Residue replacements in a minibinder directed at ribonuclease VapC

The binder covers a largely helical surface of ribonuclease VapC from Alphaproteobacteria, where a patch of nonpolar side chains is bordered by arginines on one side and aspartates on the other. The starting design is a helical minibinder of 93 residues that meets this surface with its third and fourth helices.

Target sequence: MIVDASVALQWLVQEDGSDAALALLDEGPLTAPDLIFPEVANGLWKKVQRGELQRLPDTLGRLGSILDRIEPTAPCLERATAIAVELRHSAYDCFYLALAEVMDDVVVTSDRKLLRRCADTAFAARLRTLGATA

Starting binder sequence: SEELIEEFLERLKKALKKPEDDEEAKKEMKKIGEEAVEELGDDIDKFEKKAVELMKEYREENRKKLKRLLKFVLNLDKLADEFFKKKKEEAKQ

Co-folded model of the target and the binder:
């Protein structure tokens, strides 16, 4: 399965979704595009800005221990762009959808905007809400 | 100290050898986290780094230990954040 930054942050900062994110370790290989790293960095920066996080975790070491595969984004560029135009949605999120198509897999996410945007489209089958049993 | 970090790390490794549902091991892991934050202070980041290195070892060999150790590290982060937040507020006066 593919995970996005919303899920990865649950492995880096103890929050309400952390138990559900921990449970993914039992479900098999975890994949992410390398885009996940700048997205995680931005998420952690926001938590510090809000006073929710006092110190930064060892992010690369921790994610490197959890993720089984890191995939390059470049092969997904044209398809992710096409999806973004079709959905009228951020291209960053559409790289995850493009990767899911290539791998014939699903993206596990807690991003409600992404889930809502895809709900009435063919892409709904490529998404799974964090904490939902398949 | 380095010696104190190694003592906490050895206690953690010993607890992780026990089954996940071992109540004494659960109690010991909780105690390790609380004591490490209190006794190591600024050195807690060094202890955490060694625990994350141990996660890499368990990732290949035993995913159950990986999950238990990640849960331990998440809780350690929370305890450390609370500890440093309190110290920062006390220093404001």

At the outset, binder Leu70 and Leu74 rest on the nonpolar patch around target Trp11 and Leu22. Acidic binder residues face target Arg55 and Arg62, while basic ones face target Asp26 and Asp68. All structures and changes in binding described here are computed predictions, and none comes from a laboratory measurement. Each candidate carries one or more replacements in the binder and is compared with the template, the best design up to that point.

1. Lys49→Arg + Arg59→Tyr + Lys71→Met is predicted to diminish binding sharply. In the template, binder Arg59 on helix 3 forms a salt bridge with target Asp68 and hydrogen bonds to the backbone of target Ser65 and Leu67. Binder Lys71 lies against target Leu22, and binder Lys49 only grazes target Asp58. The candidate has no reliable bound structure. Tyrosine cannot reproduce arginine's charge or its array of hydrogen-bond donors, which makes position 59 a plausible cause, although the three effects cannot be separated.

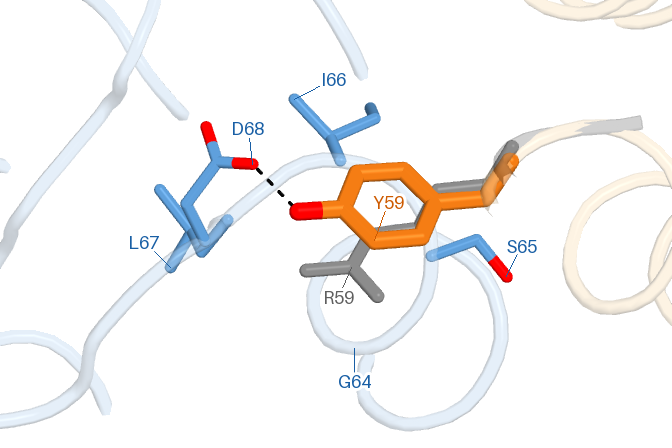
Arg59→Tyr beside target Gly64, Ser65, Ile66, Leu67 and Asp68, with the old side chain in gray, the new one in orange and target residues in blue. Here and below, any dashes link polar atoms that lie close in one sampled model; the description keeps to bonds found in a majority of the models.

2. Lys85→Arg leaves predicted binding essentially unchanged. The binder's lysine, late in helix 4, leans on target Gln54, whereas the arginine makes no lasting contact with the target. That contact therefore appears to contribute little, and the template keeps its lysine.

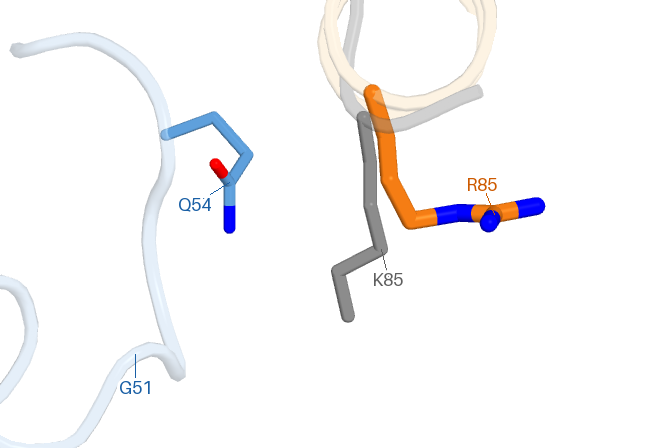
Lys85→Arg near target Gly51 and Gln54.

3. With Leu66→Lys, computed binding goes up. The leucine on helix 4 only brushes target Ser65, while the lysine packs against target Leu25 and hydrogen bonds to the Ser65 backbone. A long aliphatic stem ending in an amine can serve both purposes, which may explain the gain. The interface also shifts elsewhere: binder Arg63 reaches target Gly28 and binder Asp81 forms a salt bridge with target Arg55, while binder Val52 leaves target Gly61 and binder Arg59 releases Ser65. This candidate becomes the template.

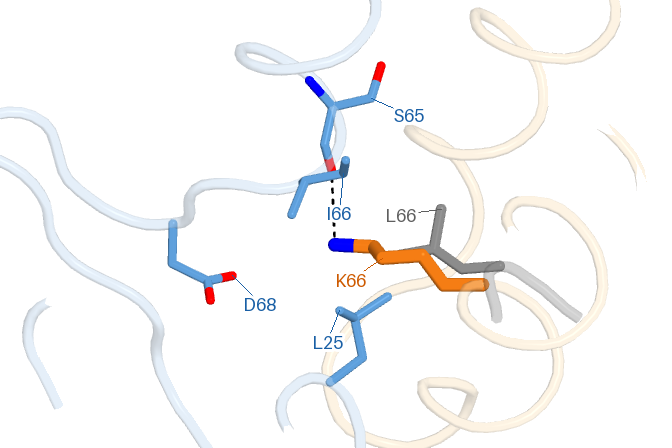
Leu66→Lys among target Leu25, Ser65, Ile66 and Asp68.

4. The candidate Lys56→Arg + Val73→Gln + Asp81→Ser is predicted to bind far more weakly. Before replacement, binder Lys56 rests on target Ser65, binder Val73 lies at the edge of target Arg62, and binder Asp81 packs against target Gln54 while pairing with Arg55. Serine gives up that charge pair, and glutamine puts a longer, polar group near Arg62. Any of the replacements could be responsible, and no dependable bound structure is available to distinguish them.

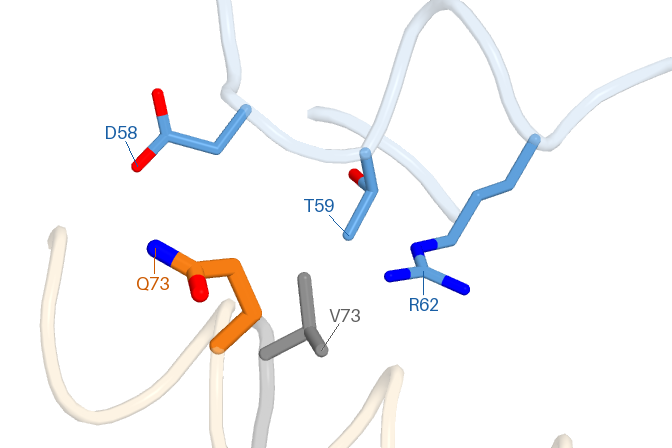
Val73→Gln near target Asp58, Thr59 and Arg62.

5. Predicted affinity is lower for Lys56→Glu. The glutamate on helix 3 keeps the lysine's packing against target Ser65 and adds hydrogen bonds to that residue, and binder Arg59 gains bonds to the backbone of target Gly64 and Ser65. However, the salt bridges from binder Arg63 to target Asp68 and from binder Asp81 to target Arg55 both disappear. The new local bonds seem not to compensate for these losses, so a replacement has to be judged across the whole interface.

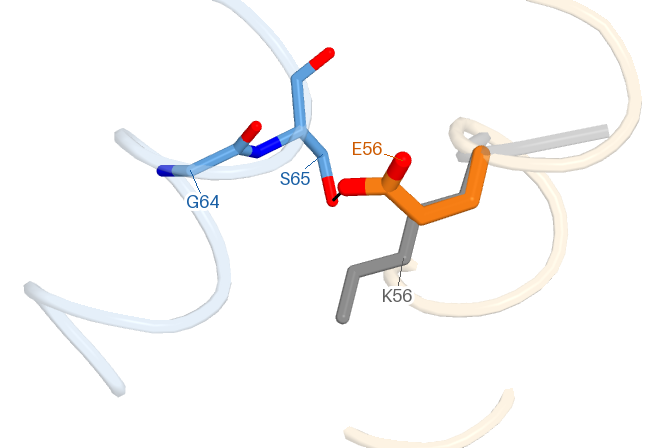
Lys56→Glu next to target Gly64 and Ser65.

6. Asp77→Glu reduces predicted binding. The template's aspartate, on helix 4, forms salt bridges with target Arg55 and Arg62, whereas the glutamate candidate cannot be placed on the target with confidence. Since the charge is the same, the likely difficulty is the extra methylene group, for which there may be little room beside these arginines.

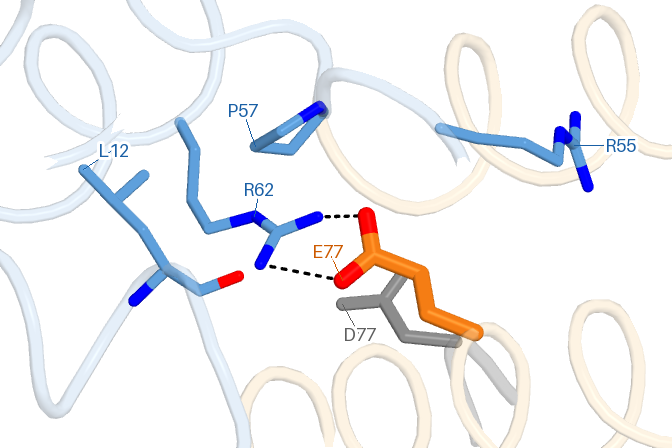
Asp77→Glu with target Leu12, Arg55, Pro57 and Arg62.

7. For Leu70→Met + Leu74→Val, computed binding goes down steeply. These helix 4 leucines form the nonpolar centre of the interface: Leu70 contacts target Trp11, Leu22, Leu25, Arg62 and Ile66, and Leu74 contacts target Trp11, Val13 and Leu22. No convincing complex is obtained after replacement. Methionine is more flexible than leucine, and valine is shorter and less suited to a helix. The patch thus appears to require a particular shape as well as hydrophobicity, although either replacement might account for the loss.

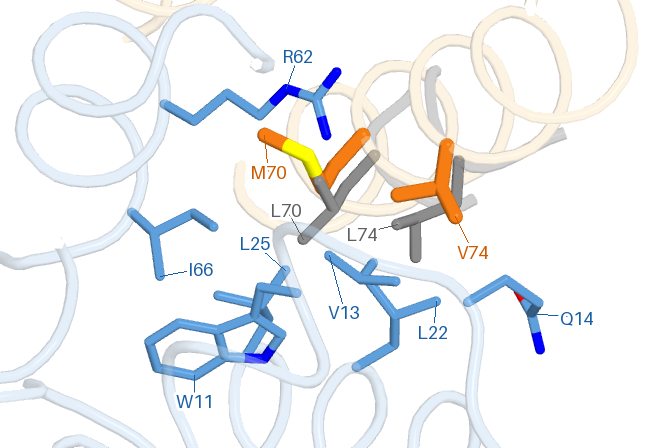
Leu70→Met + Leu74→Val over target Trp11, Val13, Gln14, Leu22, Leu25, Arg62 and Ile66.

8. Arg63→Leu is predicted to diminish binding greatly. Near the start of helix 4, the arginine lies along target Leu25 and Gly28 and forms a salt bridge with target Asp68. With leucine, the binder's position becomes uncertain. Leucine offers nonpolar surface but lacks arginine's reach and charge, and this single replacement suggests that those properties matter at this edge of the site.

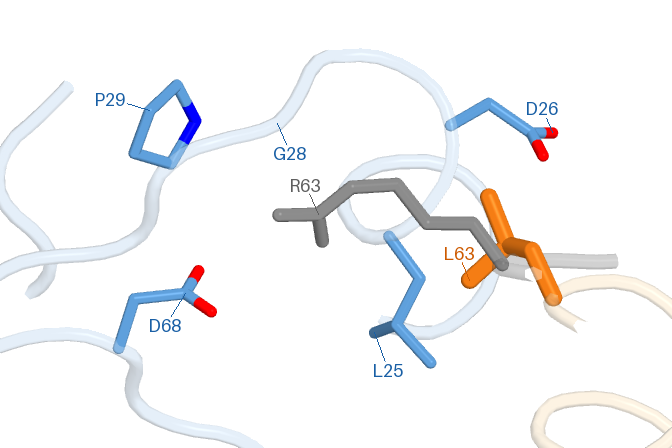
Arg63→Leu beside target Leu25, Asp26, Gly28, Pro29 and Asp68.

9. Predicted affinity is much lower with Val52→Ala + Arg63→Gln + Lys88→Arg. In the template, binder Val52 packs against target Arg62 and its backbone hydrogen bonds to target Ser65, while binder Lys88 has no persistent partner. Alanine reduces the packing surface, and glutamine, though polar, cannot form the salt bridge that binder Arg63 makes with target Asp68. The candidate yields no trustworthy complex. This agrees with a need for charge at position 63, but does not isolate it.

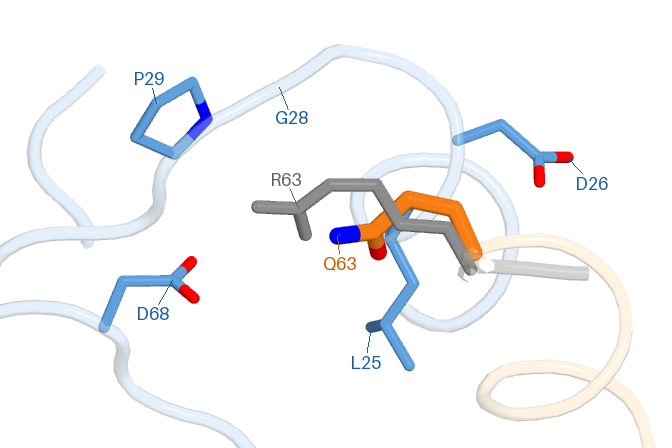
Arg63→Gln, laid onto the template's pose, with target Leu25, Asp26, Gly28, Pro29 and Asp68.

10. Lys64→Asn + Leu70→Asp causes a large fall in computed binding. Binder Lys64 has only a marginal contact with target Asp26, whereas binder Leu70 sits among target Trp11, Leu22, Leu25 and Ile66. An aspartate there would have to shed water to enter largely nonpolar surroundings. That cost is the more probable cause, though it remains an inference from a paired replacement with no well-defined bound structure.

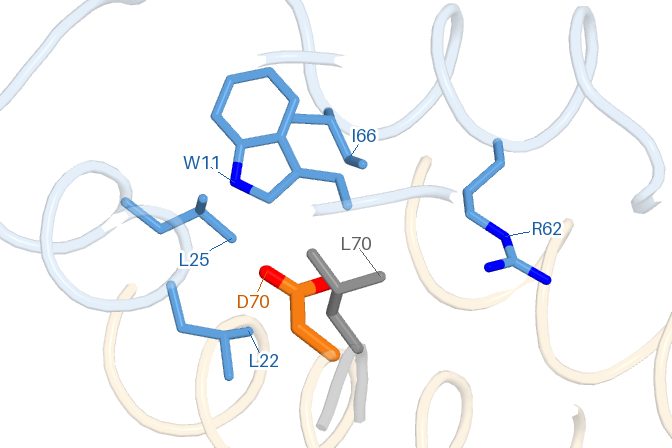
Leu70→Asp, laid onto the template's pose, among target Trp11, Leu22, Leu25, Arg62 and Ile66.

11. The combination Glu48→Tyr + Lys67→Leu is predicted to bind much more weakly. Binder Glu48 on helix 3 forms salt bridges with target Arg55 and Arg62. Binder Lys67 on helix 4 pairs with target Asp26 and lays its stem across target Leu22 and Leu25. The replacements remove complementary charges on both sides of the nonpolar patch, and the binder no longer settles into a clear position. The share due to each is unknown.

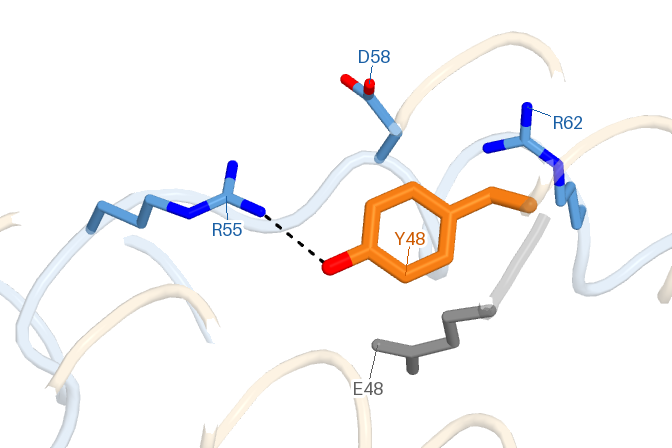
Glu48→Tyr facing target Arg55, Asp58 and Arg62.

12. With Lys67→Glu alone, predicted binding is severely reduced. The replacement exchanges the lysine's salt bridge to target Asp26 for a probable repulsion, and shortens the stem that covers target Leu22 and Leu25. The resulting complex is too uncertain for its contacts to be read. Both this candidate and the preceding one are consistent with a preference for a long, positive side chain here.

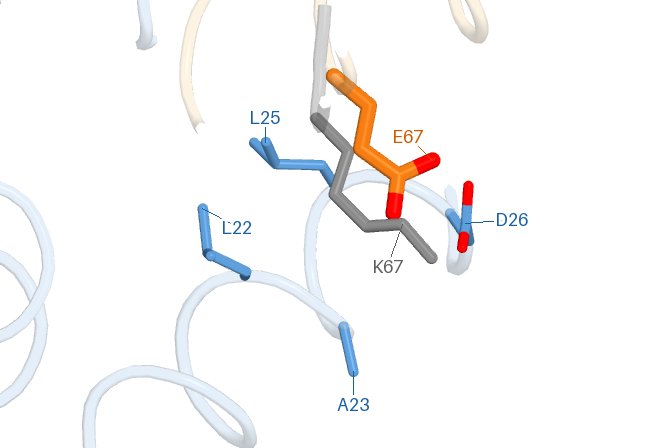
Lys67→Glu near target Leu22, Ala23, Leu25 and Asp26.

13. Glu38→Asp + Arg68→Met is predicted to boost binding. Neither binder position, on helices 2 and 4 respectively, is in sustained contact with the target before or after replacement, so the contacts do not explain the gain. An indirect effect on the binder's own fold is possible. Both replacements enter the template.

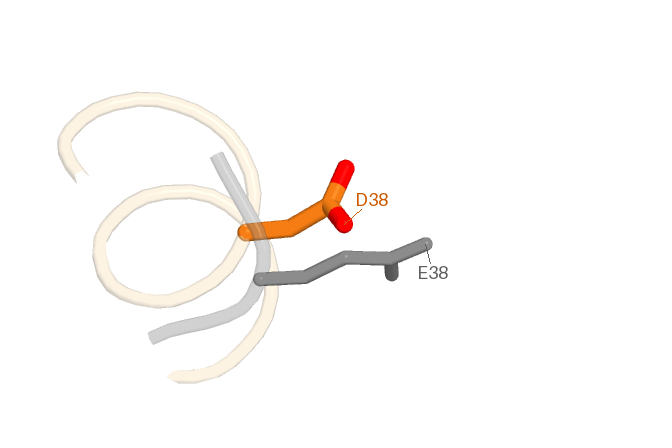
Glu38→Asp, with no target residue close enough to be drawn.

14. Predicted affinity is higher for Glu60→Lys + Asn75→Asp + Asp77→Gly. Binder position 60 stays clear of the target, and the new Asp75 just reaches target Gln14. Gly77 surrenders the salt bridges to target Arg55 and Arg62, retaining only a glancing contact with Arg55. Meanwhile, binder Leu74 and Lys78 gain packing against target Gln14 and binder Asp81 against target Leu53, while binder Lys56 loses its contact with target Ser65 and binder Arg63 loosens from target Leu25 and Gly28. Removing the side chain at 77 may let helix 4 sit closer, which would also fit the result with the larger glutamate. No single replacement can be credited, but the salt bridges from position 77 are evidently dispensable in this combination. All three are carried forward.

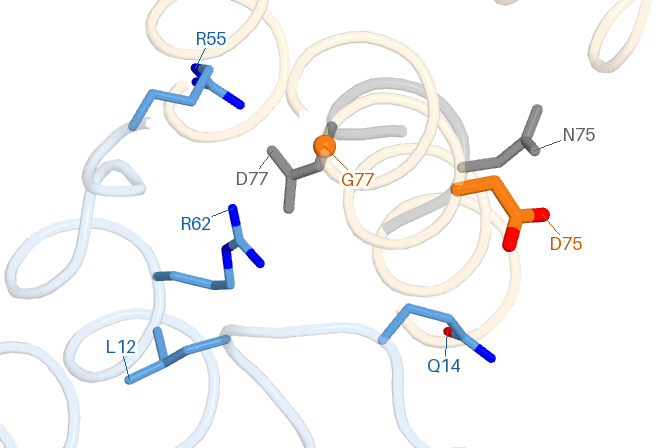
Asp77→Gly + Asn75→Asp with target Leu12, Gln14, Arg55 and Arg62.

15. Asp81→Glu + Phe83→Tyr makes no appreciable difference to computed binding. Like the aspartate, binder Glu81 packs against target Leu53 and Gln54 and hydrogen bonds to the backbone of target Gln54 and Arg55. Binder position 83 has no stable target contact with either ring. Binder Ala80 loses its packing against Arg55 without evident cost, and the template is retained.

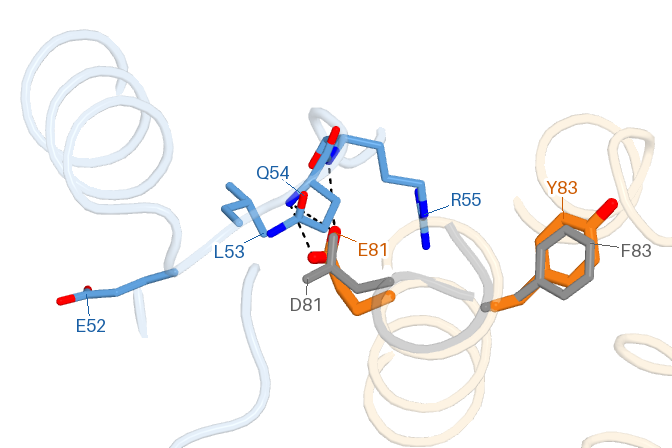
Asp81→Glu + Phe83→Tyr near target Glu52, Leu53, Gln54 and Arg55.

16. Predicted binding is about the same with Leu4→Val + Ala51→Leu + Asp81→Glu. Binder positions 4 and 51, on helices 1 and 3, do not engage the target, and Glu81 again reproduces the aspartate's contacts. Binder Glu48 and Val52 both lose their hold on target Arg62, which suggests some tolerance around that residue. These replacements are not adopted.

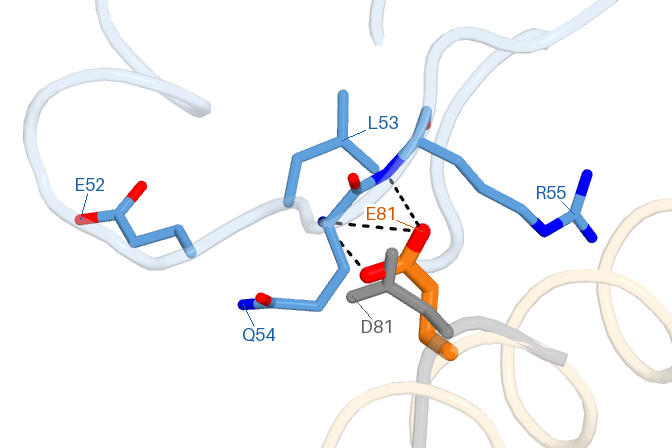
Asp81→Glu beside target Glu52, Leu53, Gln54 and Arg55.

17. Asp81→Glu by itself leaves predicted affinity effectively unchanged. The packing against target Leu53 and Gln54 persists, as do the hydrogen bonds to the target backbone. Either carboxylate can apparently accept bonds from this loop, which accommodates the extra length that position 77 does not. The template keeps Asp81.

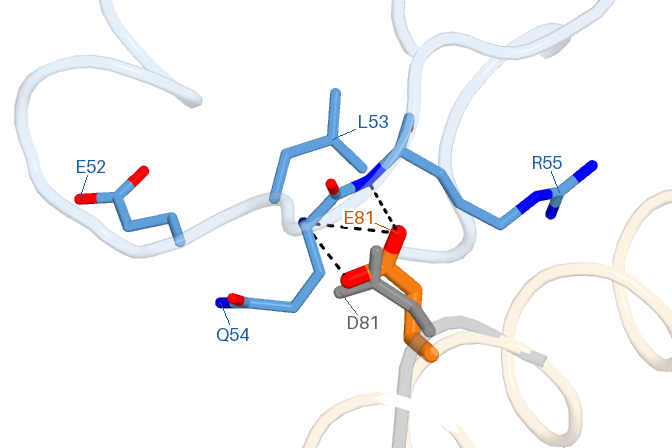
Asp81→Glu and the target loop of Glu52, Leu53, Gln54 and Arg55.

18. With Lys66→Leu, which restores the starting residue, the binder is predicted to bind more tightly. Leucine gives up the lysine's hydrogen bond to the backbone of target Ser65 but keeps the packing against target Leu25, a contact it lacked in the starting design. Binder Arg59 regains its packing and backbone hydrogen bond with Ser65, and binder Met55 now packs against target Arg62. Since the opposite replacement was also favorable in candidate 3, the preference seems to depend on context: the intervening replacements may have brought leucine within reach of Leu25. This candidate becomes the template.

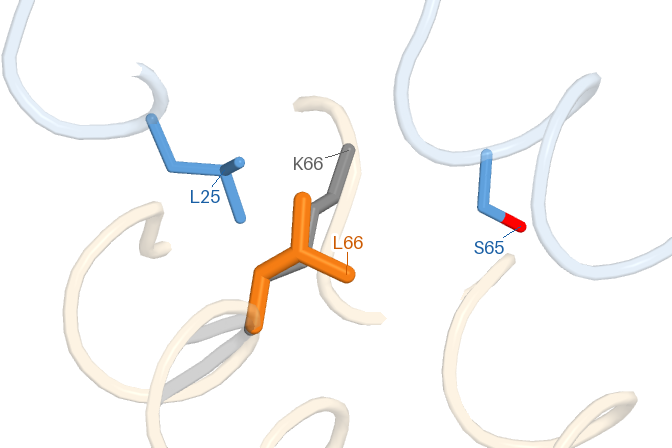
Lys66→Leu beside target Leu25 and Ser65.

19. Computed binding goes down with Glu48→Asp. The binder's glutamate forms salt bridges with target Arg55 and Arg62 and hydrogen bonds to the backbone of target Asp58, whereas the aspartate makes only faint contact with Asp58 and Arg62. The charge is conserved, but the shorter side chain apparently cannot carry it far enough from helix 3. The template keeps Glu48.

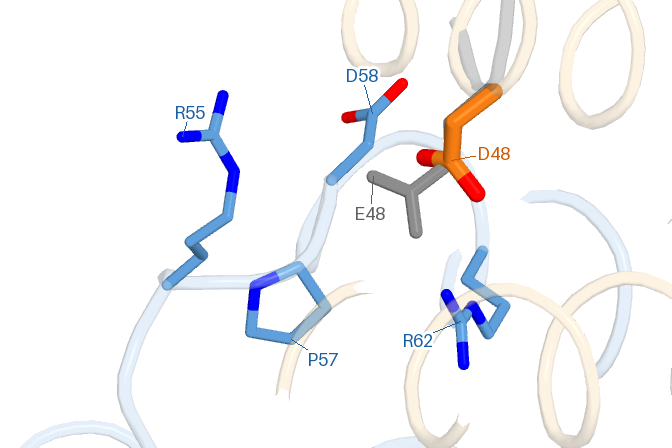
Glu48→Asp with target Arg55, Pro57, Asp58 and Arg62.

The best design overall is candidate 18, which has a confidently modelled interface and is predicted to bind far more tightly than the starting design. It differs from the start by Glu38→Asp + Glu60→Lys + Arg68→Met + Asn75→Asp + Asp77→Gly.

Final binder sequence: SEELIEEFLERLKKALKKPEDDEEAKKEMKKIGEEAVDELGDDIDKFEKKAVELMKEYRKENRKKLKMLLKFVLDLGKLADEFFKKKKEEAKQ

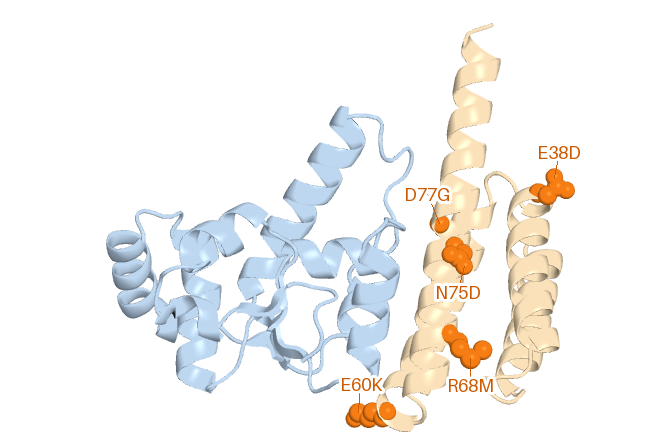
The final complex, with the target in pale blue, the binder in pale orange and side chains that differ from the start as orange spheres.

For this target, the predictions favor a nonpolar centre flanked by complementary charges of the right length. Binder Leu70 and Leu74 cover the patch around target Trp11 and Leu22, and Leu66 extends the packing to target Leu25 in the final context. On the acidic flank, binder Arg63 and Lys67 supply long, positive side chains for target Asp68 and Asp26, while binder Arg59 bonds to the backbone around target Ser65. On the basic flank, binder Glu48 reaches target Arg55 and Arg62, and either aspartate or glutamate at binder position 81 engages the backbone of target Gln54 and Arg55. Position 77 can do without a side chain, at least alongside Lys60 and Asp75.

The predictions argue against removing the positive charge at binder position 63, reversing it at 56 or 67, shortening the acid at 48 or lengthening it at 77. They also discourage altering the central leucines, although these were replaced only in combinations.